# Shaping a nanobody against a DUF433 protein

The target was a DUF433 domain-containing protein from the Terrabacteria group.

Target sequence: MPLPWIEKSQPEWNFLVSRPHKWRKQLYIKGTKIPASTVWSGTRTNKLTPEEAAENWDIPLKAVLEAIKYCEQNRDLLKMEALEERHLLEAAGIICEPEDSH

Starting nanobody, numbered sequentially along the chain: QVQLQESGGGLVQAGGSLRLSCTASGRTIGDYWMGWFRQAPGKDREFVAAIFWSFGITDNAGSVKGRFTISRDNAKNTVYLQMNSLKPEDTAVYYCAAKRESYDNPDKYEAYWGQGTQVTVSS

Backbone model:
Amino acid sequence: MPLPWIEKSQPEWNFLVSRPHKWRKQLYIKGTKIPASTVWSGTRTNKLTPEEAAENWDIPLKAVLEAIKYCEQNRDLLKMEALEERHLLEAAGIICEPEDSH
Amino acid sequence: QVQLQESGGGLVQAGGSLRLSCTASGRTIGDYWMGWFRQAPGKDREFVAAIFWSFGITDNAGSVKGRFTISRDNAKNTVYLQMNSLKPEDTAVYYCAAKRESYDNPDKYEAYWGQGTQVTVSS
């Protein structure tokens, strides 16, 4: 299904939406498949200002600000999702085998 | 996309220590499980250790637990593997990797690999 057709608006967020996902429960940047945590973590690791981050992901500045606020409010959820992803990567054998980047 | 460069491999006597480094670049490195895999000649490649960049959550293979420590330095975008109490069976090419679930297709995974660095542990 196209991404915009499966988004659900959230009352307190103008630029964050929920999307159906097998295990990820965090919110996403509206109109994209980009999780809020991607913007939050990428901004931190690349030492970007929010304005630079908005340019980097081609999203509104207000979406960046919402992603940061949301992620700081939900750090426990984001940590739990990282642990779930690790488990799934191991179970899929993806951690155990190096592949070419092809 | 993510680019990875390993360093720190070499020759060391059994019981010794070595620290591997993997410098990463890419706008999304915070999303990745970063880690080390190794492959000895004639053997399958095996998982060694991993860290989730954003929260520093780590995992180690049982064979290296207590001897190897994975860590990160956010300022240098670098993941380290501190290898202590080295044994001849630790001899292998060590590969840095970055892996995550694909955003576009949750049944697919992205992986990026370094070129590898040789670790040789002599008796």

All structures and binding effects here are model predictions, and experiments might show something different.

## CDR3 residue 101 and the CDR2 contacts

The first swap, E101D, shortened the binder's Glu101, which lay against target Trp23, formed a salt bridge with Arg24 and made a backbone hydrogen bond to Glu85. E101D greatly weakened predicted binding. No reliable complex emerged, so one can only infer that, in this sequence, the shorter acid reached its partners poorly.

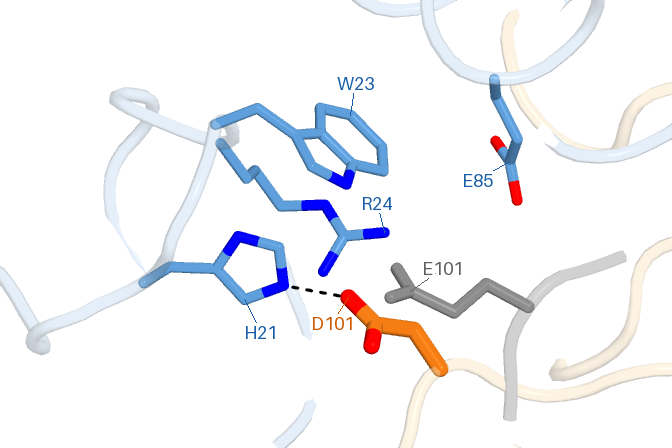
E101D beside target Trp23, Arg24 and Glu85, with the old side chain gray, the new one orange and target residues blue. These views use one predicted model apiece and draw its polar contacts as dashes; the text counts only contacts that most of the models share.

The next variant combined R27V in CDR1 with F52A and I57L in CDR2. Arg27 had contacted target Asn46 and Asn56, Phe52 had touched target Ala82, and Ile57 had met target Lys79 and Leu83. Introducing these swaps sharply decreased predicted affinity. The binder could not be placed with confidence; losing the Phe52 ring was a possible cause, but was not tested alone.

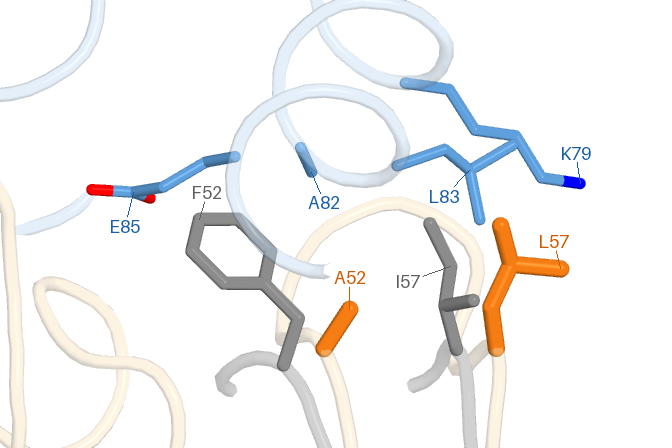
I57L and F52A laid onto the parent's pose, near target Lys79, Ala82 and Leu83.

I57T put a small polar residue where Ile57 rested on target Lys79 and Leu83. Set against the parent sequence, its predicted binding was inferior. Its position on the target was uncertain, but threonine probably offered too little nonpolar surface for this patch.

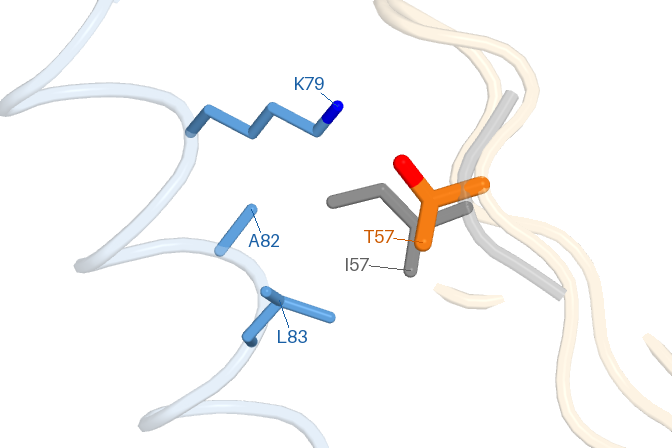
I57T beside target Lys79, Ala82 and Leu83.

A50Q and S54N in CDR2 came with E101P. Ala50 had grazed target Arg86, and Ser54 target Trp40, Ser41 and Arg44, while Glu101 had engaged target Trp23, Arg24 and Glu85. Much weaker binding was computed, with no dependable structure. Proline lacks a backbone NH and may have distorted CDR3, though the larger CDR2 residues could also have interfered.

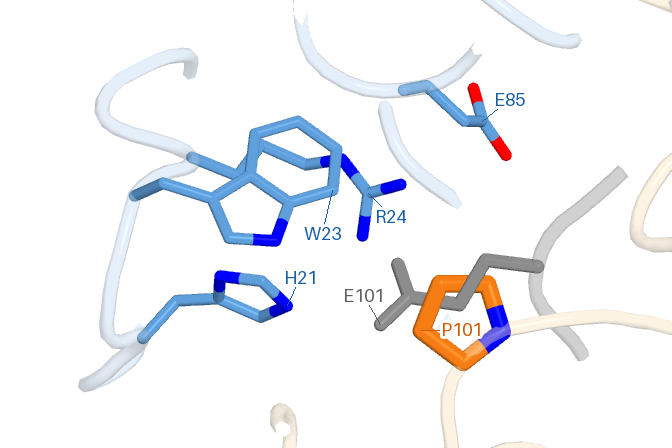
E101P near target Trp23, Arg24 and Glu85.

## The target helix around Glu85 and Leu89

K99F, E101Y and N105D all changed CDR3. Lys99 had hydrogen-bonded to the backbone of target Ile94 and touched Ile95, Glu101 had paired with target Arg24, and Asn105 had no consistent partner. With these swaps, the complex was predicted to form more readily, and the variant became the parent sequence.

Phe99 now lay on target Leu89 and Ile94. Tyr101 nestled against target Trp23, Leu88 and Leu89, kept the backbone bond to Glu85 and hydrogen-bonded to the backbone of Leu88. Binder Tyr103 also gained a backbone bond to target Tyr28. The rings probably suited this hydrophobic surface, although no single swap could be credited.

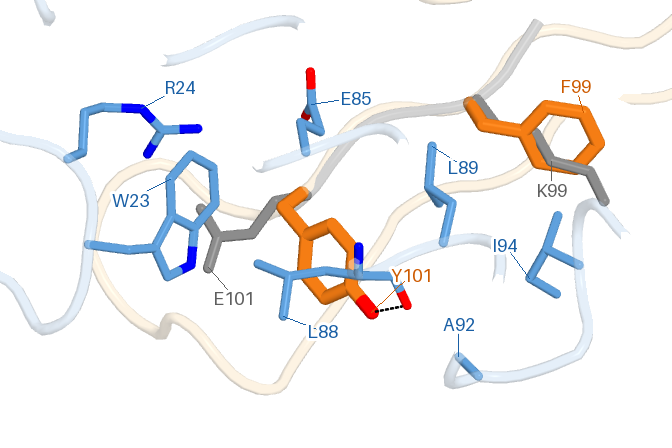
E101Y and K99F among target Trp23, Leu88, Leu89 and Ile94.

W33Y shrank a CDR1 ring that spanned target Ala82, Glu85, Arg86 and Leu89 and hydrogen-bonded to the Ala82 backbone. The swap weakened modelled binding. Tyr33 retained only target Arg86 and Leu89, suggesting that the breadth of the indole and the placement of its NH mattered.

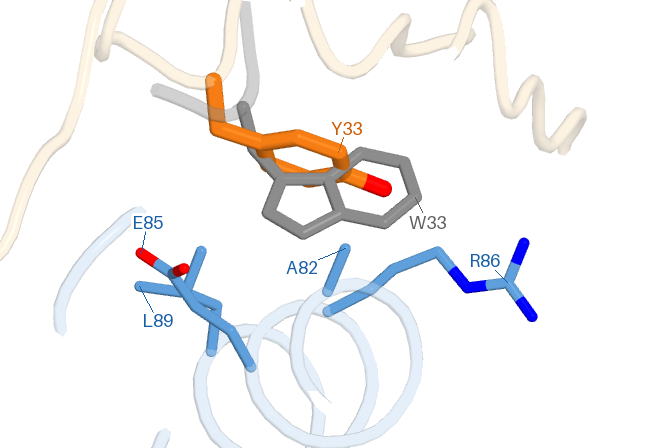
W33Y against target Ala82, Glu85, Arg86 and Leu89.

S54E, Y101D and Y109R added charges at the lightly engaged Ser54, at Tyr101 by the target leucines, and at CDR3's Tyr109, which touched target Ile94. Introducing them left predicted affinity about unchanged. Glu54 settled against target Trp40 and Ser41 and formed a salt bridge with Arg44. Asp101 lost the leucines but hydrogen-bonded to target Trp23, and Arg109 met target Leu89. Gains may have offset losses.

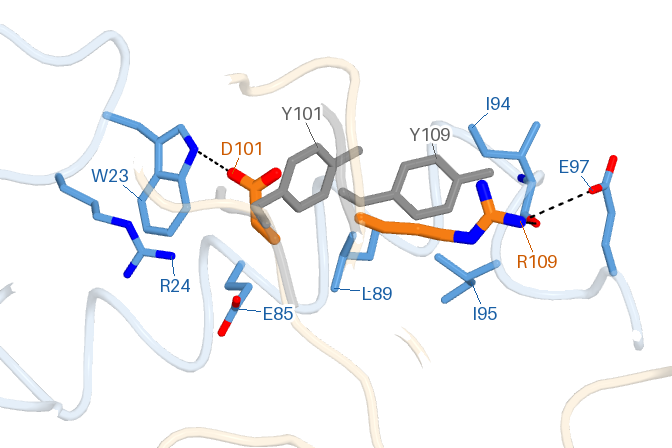
Y101D and Y109R near target Trp23, Glu85, Leu89 and Ile94.

## CDR3 and the neighboring loops

Next came G30Y, Y101W and D104Q. Gly30 in CDR1 had skimmed target Ser41 and Thr45, Tyr101 had covered target Trp23 and the leucines, and Asp104 had formed a salt bridge with target Lys33. Compared with the parent sequence, the variant was inferior in predicted binding.

The binder shifted, with Tyr30 reaching target Thr38, Gly42, Thr45 and Trp57. Trp101 kept similar packing, but Gln104 hardly met target Lys33. The lost charge pair or the shift may have outweighed the added contact.

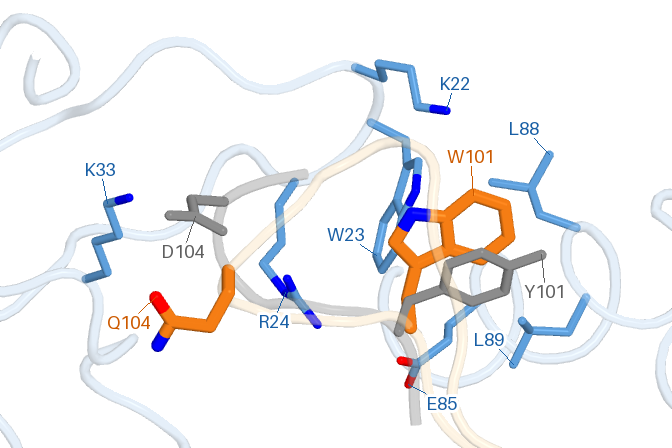
Y101W and D104Q near target Trp23, Lys33, Leu88 and Leu89.

F52Y, Y101P and P106D altered Phe52 on target Ala82, Tyr101 on the leucine patch and Pro106 on target Lys22. Of the two sequences, the parent was the better predicted binder. Tyr52 still touched target Ala82 and Asp106 hydrogen-bonded to target His21, but Pro101 met only target Glu85. Binder positions 101 and 103 lost backbone bonds, suggesting that moving the proline disturbed the loop.

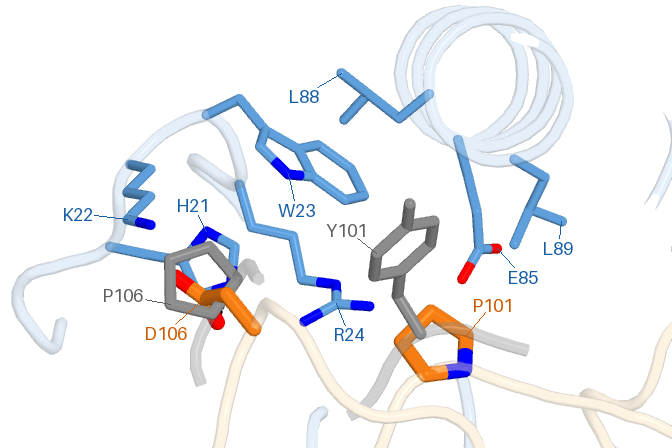
Y101P and P106D near target His21, Lys22, Trp23 and Glu85.

D31K, F99E and P106L replaced CDR1's Asp31, hydrogen-bonded to target Thr38, along with Phe99 on target Leu89 and Ile94, and Pro106 on target Lys22. Computed binding was far weaker. No trustworthy arrangement was found, but burying an acid against leucine and isoleucine was one plausible cost.

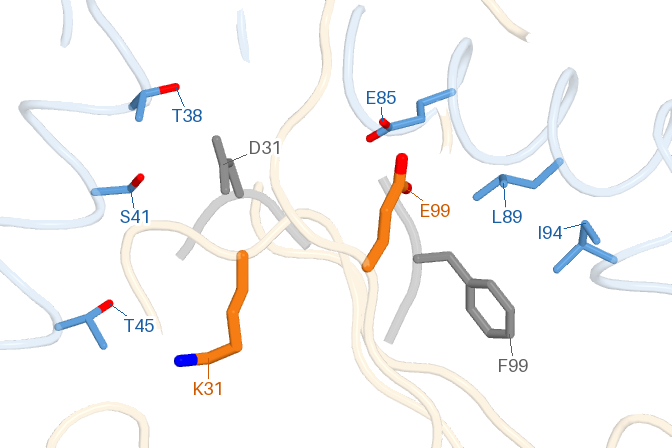
F99E and D31K laid onto the parent's pose, near target Thr38, Leu89 and Ile94.

Y101F removed only the hydroxyl of Tyr101, the residue hydrogen-bonded to the backbone of target Leu88. The complex was expected to form about as readily, so tyrosine stayed. Phe101 lost that bond but still covered target Trp23, Leu88 and Leu89, with backbone bonds to Arg24 and Glu85. The hydroxyl appeared dispensable.

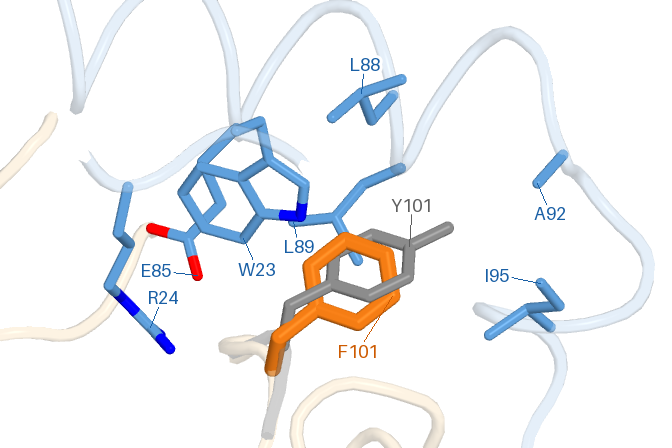
Y101F among target Trp23, Arg24, Glu85, Leu88 and Leu89.

Y101R traded the same ring, on target Trp23 and the leucines, for a positive charge. Neither the variant nor the parent sequence was clearly the better predicted binder. In a shifted pose, Arg101 formed a salt bridge with target Glu85 and hydrogen bonds to Ser37 and Thr38, while sitting near the like-charged Arg24. Polar contacts apparently compensated for the lost packing.

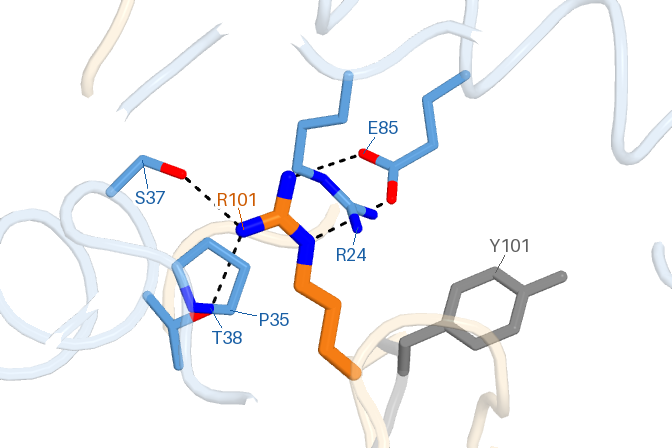
Y101R, with the old binder laid onto the new pose, near target Arg24, Ser37, Thr38 and Glu85.

W33E, R100F and Y101W changed Trp33 on the target helix, Arg100 at the fringe of target Glu85, and Tyr101 on the leucine patch. Together they severely weakened predicted binding, leaving no convincing complex. Since even tyrosine had fallen short at binder position 33, an acid there, close to target Glu85, was the likeliest culprit.

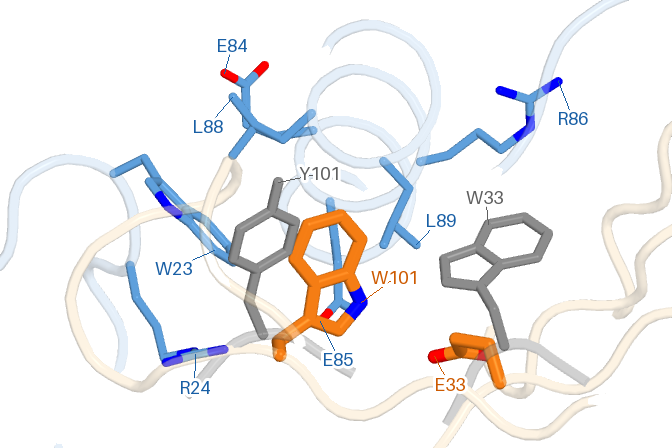
Y101W and W33E laid onto the parent's pose, near target Trp23, Glu85, Arg86 and Leu89.

## The CDR3 backbone beside target Arg24

S102T added a methyl group to Ser102, which made a backbone hydrogen bond to target Arg24. Introducing it increased predicted affinity, and the swap was carried forward. Thr102 kept the bond, while binder Tyr101 gained packing against target Glu85 and binder Pro106 a backbone bond to target Trp23. The residue's own contacts did not explain the gain; its branched side chain may have steadied the loop.

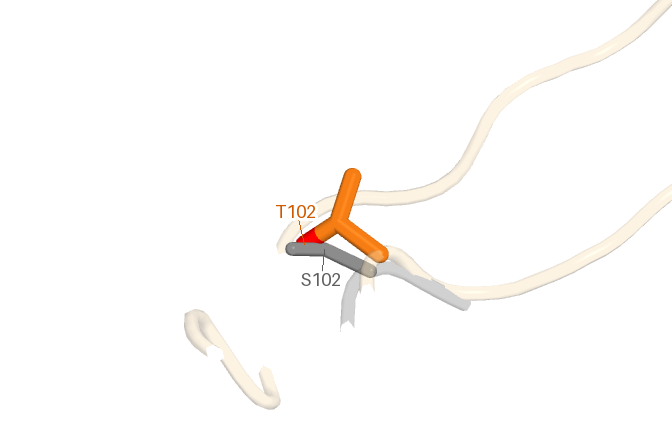
S102T, with no target residue close enough to be drawn.

F55Y, R100T and Y103F followed. Phe55 in CDR2 had sat among target Trp40, Arg75, Leu78 and Lys79, and Arg100 had brushed target Glu85. Tyr103 had rested on target Pro35 and Thr38, with backbone bonds to Arg24 and Tyr28. Against the new parent sequence, modelled binding was inferior.

The binder moved: Tyr55 hydrogen-bonded to target Ser37 and left Arg75 and Lys79, while Phe103 lost its backbone bonds and met target Ile34 and Trp57. Binder Trp33 also lost target Ala82. Adding or removing a hydroxyl may have pulled the loops out of register.

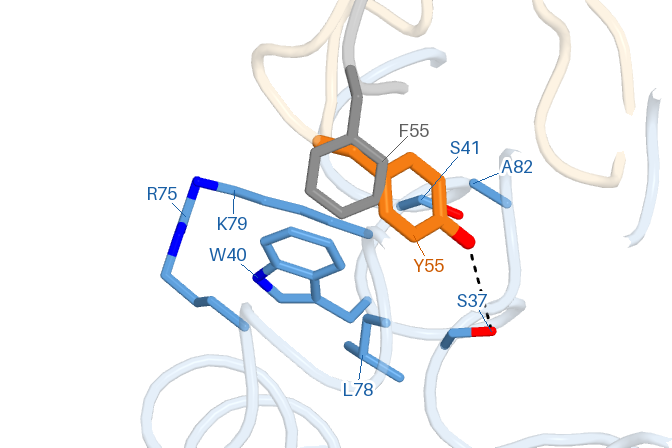
F55Y among target Ser37, Trp40, Arg75, Leu78 and Lys79.

G30E, Y101H and Y103V replaced Gly30 near target Ser41 and Thr45, Tyr101 on the leucine patch, and Tyr103 on target Pro35 and Thr38. Much weaker binding was computed. The binding geometry was unresolved, but shrinking both CDR3 side chains together may have removed too much support.

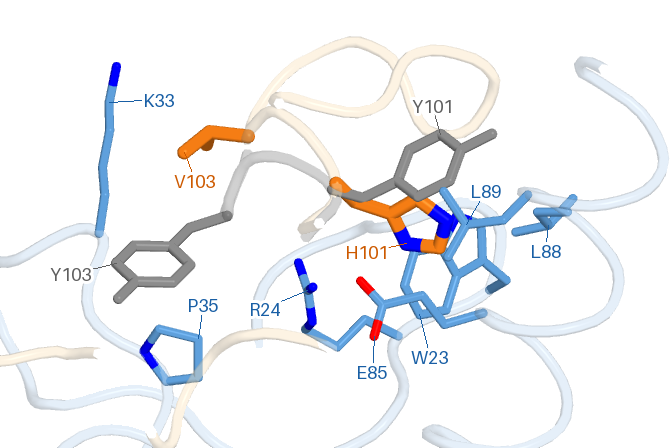
Y101H and Y103V laid onto the parent's pose, near target Trp23, Pro35 and Leu88.

## The rim and the target's Ile95 loop

R27E, S54A and Y109R changed Arg27, with its backbone bond to target Asn46, Ser54 at the edge of target Trp40, Ser41 and Arg44, and Tyr109 on target Ile94. With these swaps, the complex was predicted to form more readily, and all were kept.

Glu27 had no lasting contact and Ala54 stayed peripheral. Arg109 stretched along target Leu89, Ala92 and Ile95 and hydrogen-bonded to the backbone of Gly93. Its long chain and polar tip plausibly suited this site, but Y109R had also appeared in a neutral variant, so the credit belonged to the combination.

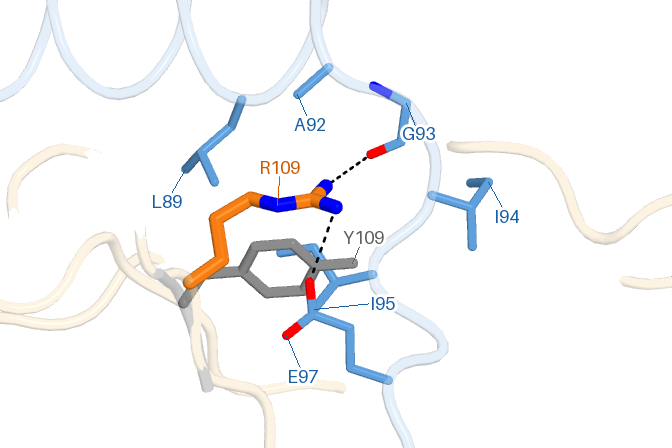
Y109R beside target Leu89, Ala92, Gly93 and Ile95.

## The whole interface

That last variant was the best overall, with far better predicted binding than the start, although its modelled interface was only moderately certain. It carried R27E, S54A, K99F, E101Y, S102T, N105D and Y109R.

Final sequence: QVQLQESGGGLVQAGGSLRLSCTASGETIGDYWMGWFRQAPGKDREFVAAIFWAFGITDNAGSVKGRFTISRDNAKNTVYLQMNSLKPEDTAVYYCAAFRYTYDDPDKREAYWGQGTQVTVSS

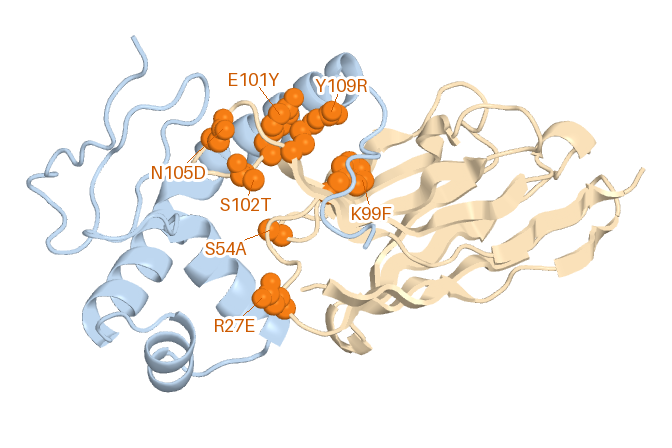
The final complex, with the target pale blue, the binder pale orange and side chains that differ from the start as orange spheres.

The predictions favored a binder that covered the target helix from Arg75 to Ala92 with aromatic and nonpolar side chains. Single swaps supported Trp33 over tyrosine and Ile57 over threonine, while the case for Phe52, Phe55 and Phe99 rested on combined swaps.

In CDR3, they favored Thr102 and Tyr103, whose backbone bonds reached target Arg24 and Tyr28. The best design also had the acids Asp104 and Asp107 facing target Lys33 and Lys22, and a long Arg109 beside target Gly93. Binder position 101 accepted tyrosine, phenylalanine or arginine, whereas aspartate's outcome depended on the surrounding sequence.

They argued against shrinking binder residues 33 or 57 and, less directly, against acids at 33 or 99, proline at 101 and small side chains at 52 or 103.